Student: The target is a bacterial PadR family transcriptional regulator: MSSKPLVAAATKPLVLAILRRGENYGYQIIQKISEISGEELSWSEPMLYPFLQRLEKDGLIRSRWKIADNKRLRRYYRLTELGLAELENERLQWFKVQAYFKALLEEARRPIATER

The starting antibody Fv is: VH: QVQLQQSDAELVKPGASVKISCKASGYTFANLYMHWAKQKPEQGLEWIGYIEPEDDTTKYNEKFKGKATLTADKSSSTAYMQLNSLTSEDSAVYFCKRAGGAHWGQGTTLTVSS VL: DIQMTQSPASLSVSVGETVTITCRASENIHNELAWYQQKQGKSPQLLVYAASKLADGVPSRFSGSGSGTQYSLKINSLQSEDFGSYYCQHTDLYEQTFGGGTRLEIK

Folding the sequences together gives this model.
């Protein structure tokens, strides 16, 4: 996905959706978005970590330090109850816009009444 | 709009069981946890537990383990709470509450009387 | 299990006064705290979420504050419609606990 504004708008619901499935540290989030998108989305650490800090300040996620499987200390993020509710709100808004877009494209495809 | 509609008040005898329903609309039922709470007259709120409707995962307050059983039916967007072995201590108003805090059912009054 | 200790249990005040209700958690709850108002015979209604954020439609005379283990709800210039019961709640995603409640009555 090469549209910078569209990627930016999608980052919040996508991060919340990843964390809905379980606790993750930042690099795992980057890996999961790359996998889900067939490598079309490539998030970087400089882009992601300030965003995670903002989500935590807003109360949508919470972090804790935890030892990962490879014995390294990592900062894990989890979804809060507020974050779960916000994810549903974001999902509904994205589906609503999709429905508007589909409706307008279907209207544009309808043939104009013609005479033969 | 999000709406949680609970079943009607129940009058039951000690030793019986009751099943209270909470029908959800205005959002995707499977995506959010449903919590239940108990409130005796002129008293505070107690958390009973939650169910995750997507996979039926439940968690209970230890006080209510064995007393309450939470289930969900995704096809009808309805959460259920069954209360077993009823005593007068179970007489209360019971609420369902969606995750996020803003959406509560109207409450179901349970009266356990001989 | 996290315990929520709410005080006072009841309060008798006059219209126009300012009141403060407090809620203490047994450990850090990371601002995952809500405040509710409940009128007799009604469901609780959300006032404040995330410790300090007002829910939609809530008058600005209500405010939440605090962090860590110590949280407060403040009502400035109390109105006649503000009488009722108030509850704090730790809004953890999984385990939730309510404070004991505060009954706010007309003096």
């Amino acid at each position: 996905m090469s549209s910078k504004p569209l990627v930016a708008a999608a980052t919040k619901p996508l991060v919340l959706a990843i964390l809905r499935r379980g606790e993750n540290y930042g690099y795992q989030i980057i890996q999961k978005i790359s996998e889900i998108s067939g490598e079309e989305l490539s998030w970087s650490e400089p882009m992601l970590y300030p965003f995670l800090q903002r989500l935590e300040k807003d109360g949508l996620i919470r972090s804790r330090w935890k030892i990962a499987d490879n014995k390294r200390l990592r900062r894990y993020y989890r979804l809060t109850e507020l974050g779960l509710a916000e994810l549903e709100n974001e999902r509904l808004q994205w589906f609503k816009v999709q429905a508007y877009f589909k409706a307008l494209l279907e209207e544009a495809r309808r043939p104009i009444a013609t005479e033969r | 709009q999000v709406q949680l509609q609970q079943s009607d008040a129940e009058l039951v005898k000690p030793g019986a069981s009751v099943k209270i329903s909470c029908k959800a609309s205005g959002y995707t039922f499977a995506n959010l946890y449903m919590h239940w709470a108990k409130q005796k007259p002129e008293q505070g709120l107690e958390w009973i537990g939650y169910i995750e409707p997507e996979d039926d995962t439940t968690k209970y307050n230890e006080k209510f383990k064995g007393k309450a059983t939470l289930t969900a039916d995704k096809s009808s967007s309805t959460a259920y709470m069954q209360l077993n072995s009823l005593t007068s201590e179970d007489s209360a108003v019971y609420f369902c509450k969606r995750a996020g805090g803003a959406h509560w059912g109207q409450g179901t009054t349970l009266t356990v009387s001989s | 299990d996290i315990q929520m200790t709410q005080s006072p249990a009841s309060l008798s005040v006059s219209v126009g006064e300012t009141v403060t209700i407090t809620c203490r958690a047994s450990e850090n709850i990371h601002n995952e705290l809500a405040w509710y108002q409940q009128k007799q015979g009604k469901s609780p209604q959300l006032l404040v979420y995330a410790a300090s954020k007002l829910a939609d439609g809530v008058p600005s005379r209500f405010s939440g504050s605090g962090s860590g283990t110590q949280y407060s709800l403040k009502i400035n210039s109390l109105q006649s419609e503000d009488f009722g019961s108030y509850y704090c709640q730790h809004t953890d995603l999984y385990e939730q606990t309510f404070g004991g409640g505060t009954r706010l009555e007309i003096k």

How does it sit?

Tutor: Structures and binding effects here are all predicted, and none of these binders has been made or tested. Numbering is sequential along each chain; binder residues carry VH or VL, and the others are the target's.

The Fv lies along the helix bearing E81, L84 and E88. VH L32, VH Y33 and VL L93 surround L84, while VH E52 and VH E54 form salt bridges with R20 on another helix. On the target's strands, VL D92 pairs with R62 and R78, and VL E32 with R62.

Student: What does VH Y33E do in CDR-H1?

Tutor: It ranks far worse, so the starting sequence remains the working design. The tyrosine rests on L84, whereas glutamate yields no reliable pose. A charge probably suits this hydrophobic surface poorly.

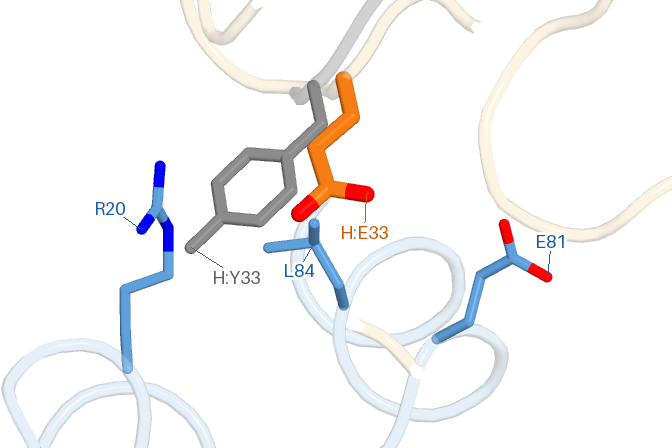
VH Y33E, with the old side chain gray, the new one orange, and target R20, E81 and L84 blue. In every panel, a dashed line is a polar contact in that particular model; the text goes by what most predictions agree on, which may be fewer bonds.

Student: And VH N31G, in the same loop?

Tutor: Predicted binding is stronger, and this variant becomes the working design. Asparagine hydrogen-bonds to E88 and, through its backbone, to R20; glycine only grazes these and L84. The VH E54 salt bridge and hydrogen bonds from VH T28 and VL K53 also disappear. The contacts don't explain the gain, though glycine may relieve backbone strain.

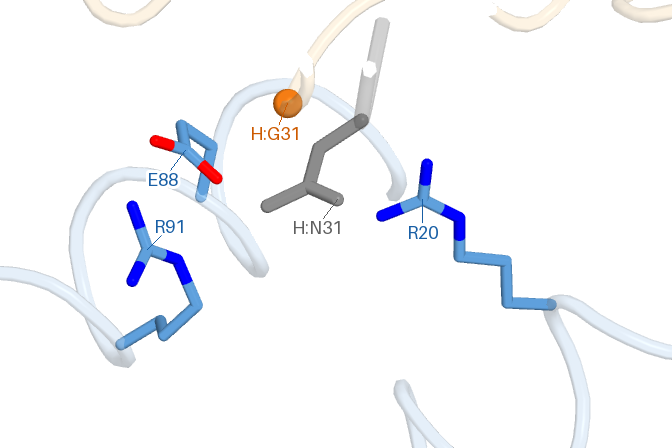
VH N31G with target R20, E88 and R91.

Student: What about VL Y94E in CDR-L3?

Tutor: It ranks lower. Tyrosine lies against R78, which glutamate hardly reaches, although VH H35 gains a hydrogen bond to E81. The ring's packing seems more useful than an opposite charge that forms no salt bridge.

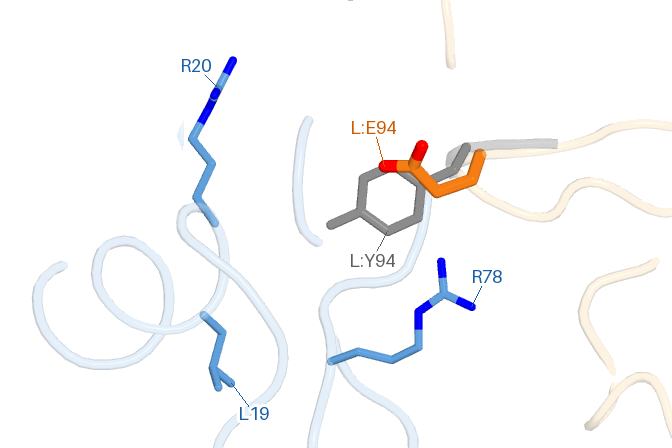
VL Y94E with target L19, R20 and R78.

Student: How does the framework substitution VL Y49R fare?

Tutor: It is predicted to bind more weakly. Both side chains contact L82, so the cause is unclear; an aromatic ring may simply suit leucine better than a charged group does.

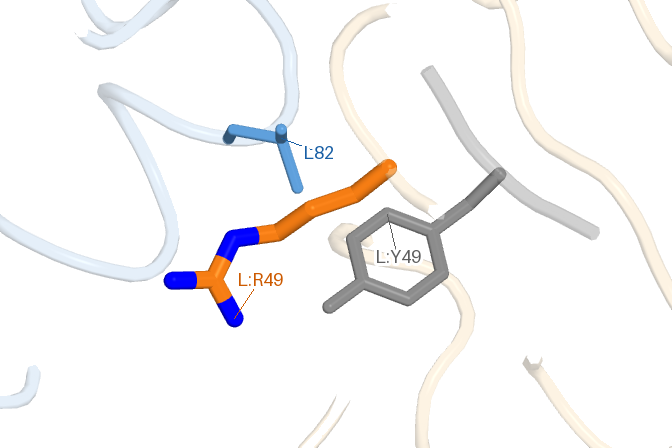
VL Y49R with target L82.

Student: What happens with VL D92I in CDR-L3?

Tutor: It is predicted to destabilize the complex greatly. Aspartate's salt bridges to R62 and R78 vanish, isoleucine merely brushes R78, and the pose shifts. New hydrogen bonds from VH T28 and VH H35 apparently cannot replace the charge pairing.

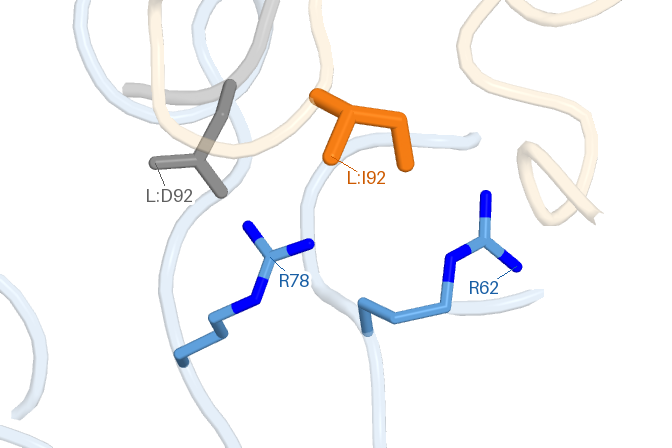
VL D92I with target R62 and R78.

Student: And VL D92A?

Tutor: This ranks worse than the working design. Alanine makes no lasting contact, and VL Y94 loses its packing against R78, although VL E32 now pairs with that arginine. Since both small and bulky replacements lose ground, the missing charge is the likely common cause.

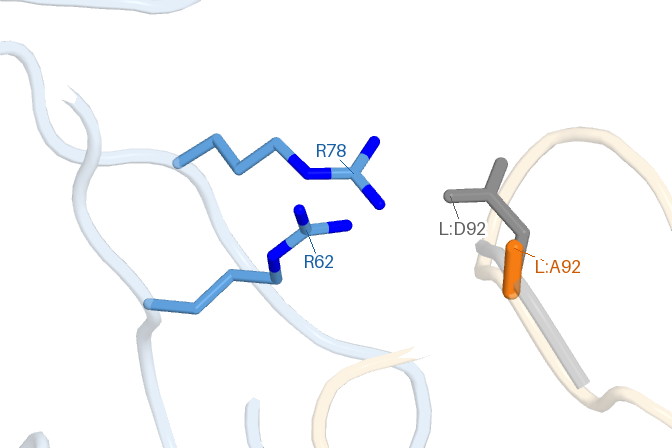
VL D92A with target R62 and R78.

Student: Next door, what does VL T91R do?

Tutor: Predicted binding is weaker. Threonine scarcely meets E81, while arginine packs against it and forms a salt bridge. Those contacts don't explain the loss; fitting a long side chain here may cost more than the pairing returns.

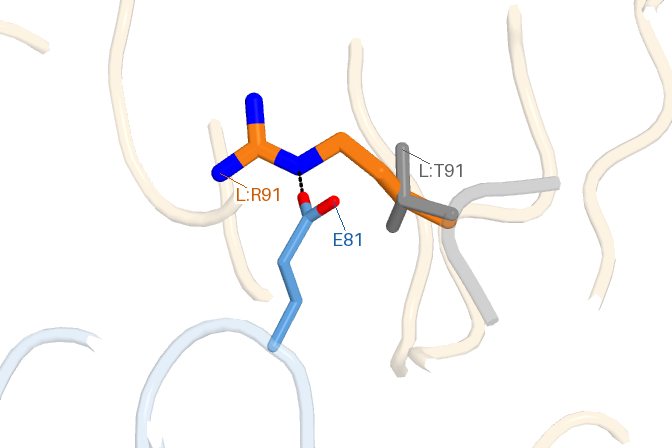
VL T91R with target E81.

Student: How about VH T28V in CDR-H1?

Tutor: It ranks about the same and is not kept. Threonine skims E88, R91 and L92, whereas valine settles against L92, a hydrophobic contact that seems to add little.

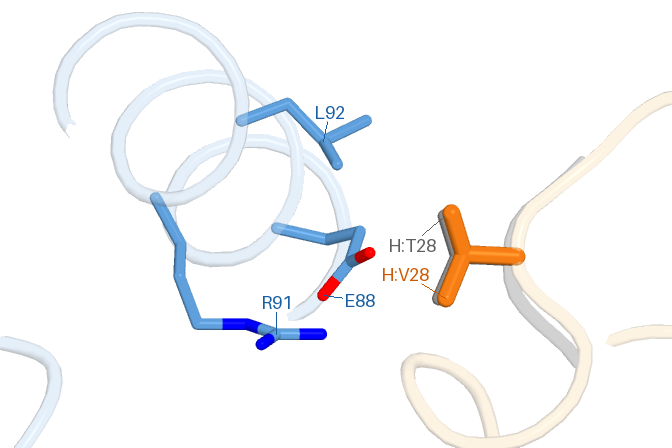
VH T28V with target E88, R91 and L92.

Student: What does VH Y33E do with VH G31 now in place?

Tutor: Again it ranks far lower. Tyrosine's contact with L84 gives way to an uncertain pose, suggesting that the ring matters in either background.

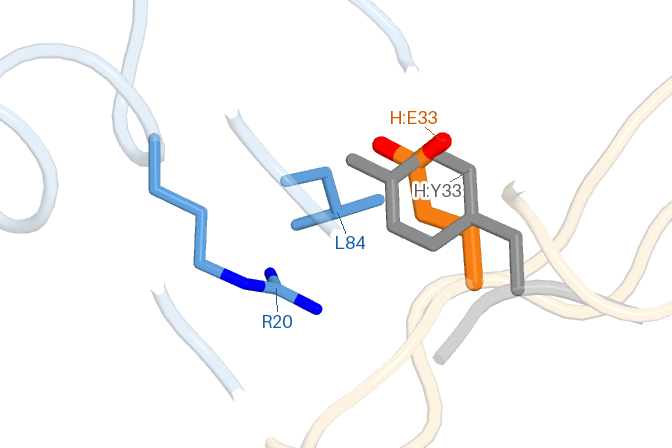
VH Y33E with target R20 and L84.

Student: And VH T28Y?

Tutor: Predicted binding is essentially unchanged, so threonine stays. The ring turns glancing contacts with E88 and R91 into packing, and VH E54 regains its salt bridge to R20, without evident benefit.

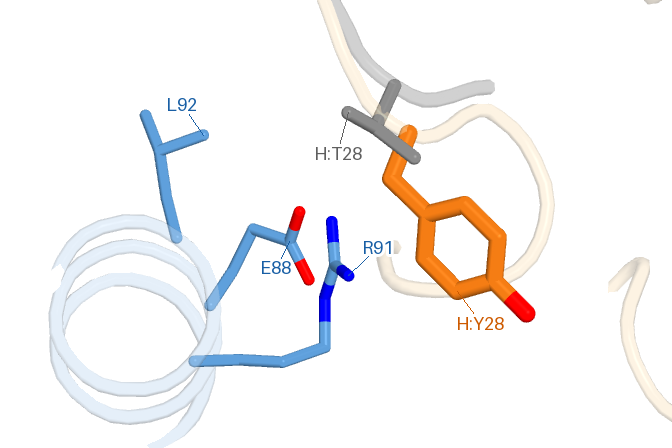
VH T28Y with target E88, R91 and L92.

Student: What about VL T91L?

Tutor: It ranks far worse. Threonine sits lightly beside E81, but with leucine the Fv cannot be placed reliably. Together with the arginine variant, this suggests limited room.

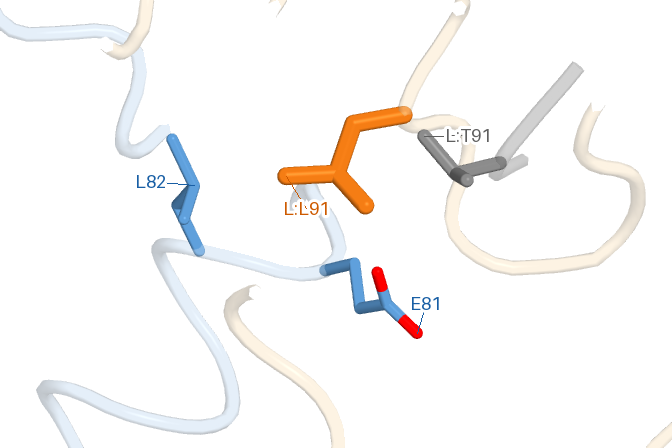
VL T91L with target E81 and L82.

Student: How does VH E52D fare in CDR-H2?

Tutor: It is predicted to bind far more tightly and joins VH N31G in the working design. Either acid forms a salt bridge with R20, but now the VH A30 backbone also hydrogen-bonds to R20, and VH T28 to E88, while VL E32 loses packing against R62. Aspartate is one methylene shorter, which may hold R20 where CDR-H1 can engage it too.

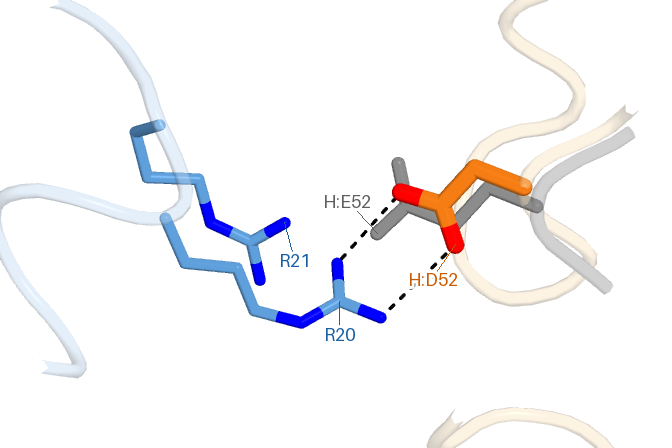
VH E52D with target R20 and R21.

Student: What happens with VL L93K in CDR-L3?

Tutor: Predicted binding is much weaker. Leucine nestles against L79, T80, E81 and L84; lysine retains L79 and T80 but leaves the helix residues. Its charged, unbranched chain probably fills this site poorly.

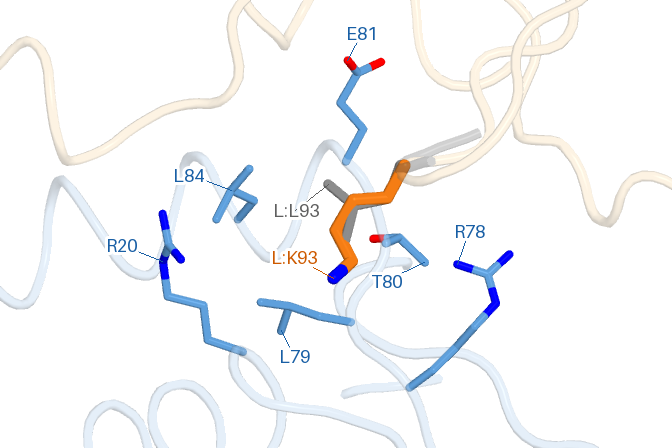
VL L93K with target R20, R78, L79, T80, E81 and L84.

Student: And VL L93Y?

Tutor: It also ranks far lower. No dependable pose emerges to compare with leucine's fit between strand and helix, but the ring may be too large for that space.

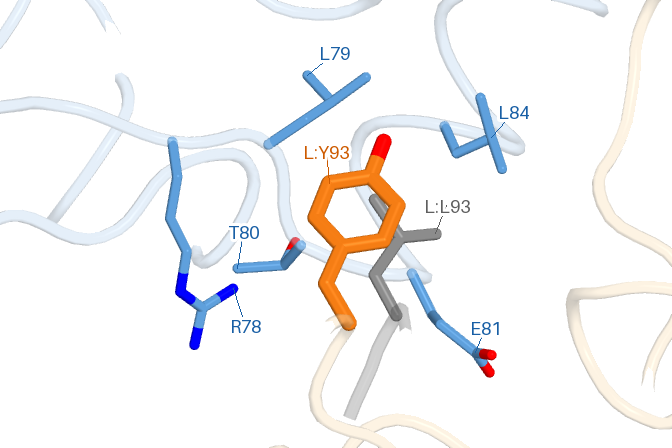
VL L93Y with target R78, L79, T80, E81 and L84.

Student: Back in CDR-H1, what does VH L32G do?

Tutor: It is predicted to destabilize the complex. Leucine covers L84 and E88, while glycine makes only faint contact with R20 and L84. Lost hydrophobic packing is the likely cost.

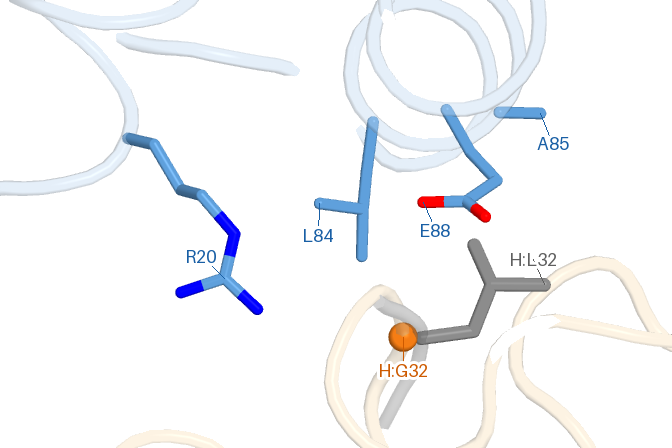
VH L32G with target R20, L84, A85 and E88.

Student: How about VH A30F nearby?

Tutor: The ranking hardly moves, and alanine stays. The backbone hydrogen bond to R20 survives, and the ring adds contact with R91. The backbone may be what counts here.

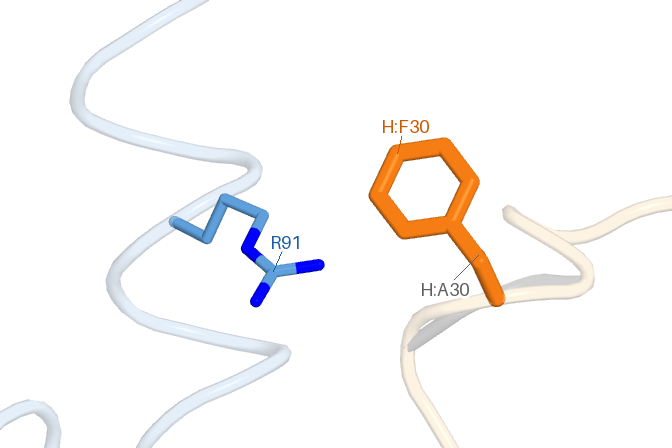
VH A30F with target R91.

Student: And VH T28R?

Tutor: It ranks about level with the working design and is not carried forward. Arginine replaces threonine's hydrogen bond to E88 with a salt bridge and lies along E88 and R91. Repulsion from the positive R91 may cancel the gain, though this position also seems indifferent to valine and tyrosine.

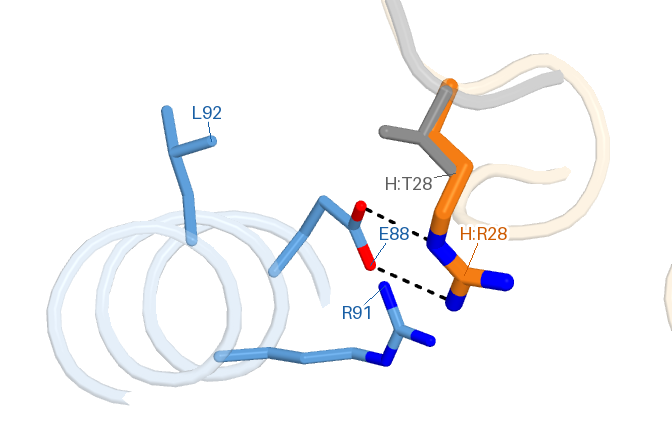
VH T28R with target E88, R91 and L92.

Student: Which design ranks highest overall?

Tutor: VH N31G + VH E52D, which ranks far better than the start and has a confidently predicted interface: VH: QVQLQQSDAELVKPGASVKISCKASGYTFAGLYMHWAKQKPEQGLEWIGYIDPEDDTTKYNEKFKGKATLTADKSSSTAYMQLNSLTSEDSAVYFCKRAGGAHWGQGTTLTVSS VL: DIQMTQSPASLSVSVGETVTITCRASENIHNELAWYQQKQGKSPQLLVYAASKLADGVPSRFSGSGSGTQYSLKINSLQSEDFGSYYCQHTDLYEQTFGGGTRLEIK

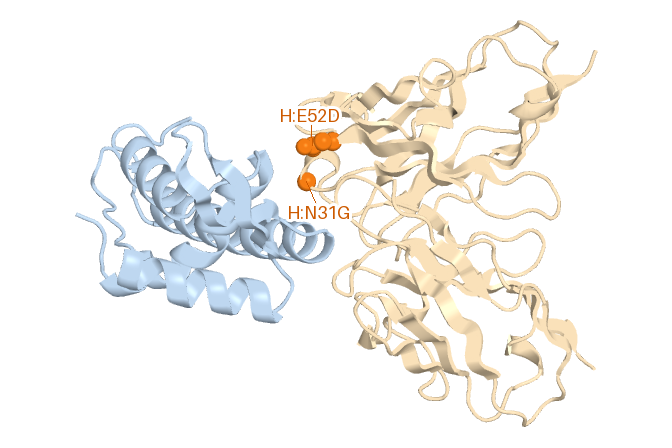
The final complex, with the target pale blue, the binder pale orange, and VH N31G + VH E52D as orange spheres.

Student: What does this target want from a binder?

Tutor: The predictions favor hydrophobic packing around L84, flanked by acids that meet the target's arginines. That means VH L32, VH Y33 and VL L93 at the centre, VL D92 facing R62 and R78, and the short acid VH D52 facing R20. They also favor VH G31, the rings of VL Y49 against L82 and VL Y94 against R78, and the compact VL T91 beside E81.

They disfavor charges in place of the packing residues, removal of the VL D92 acid, and extra bulk at VL T91 or VL L93. VH T28 and VH A30 tolerate the substitutions tried, but added contacts there bring no predicted gain.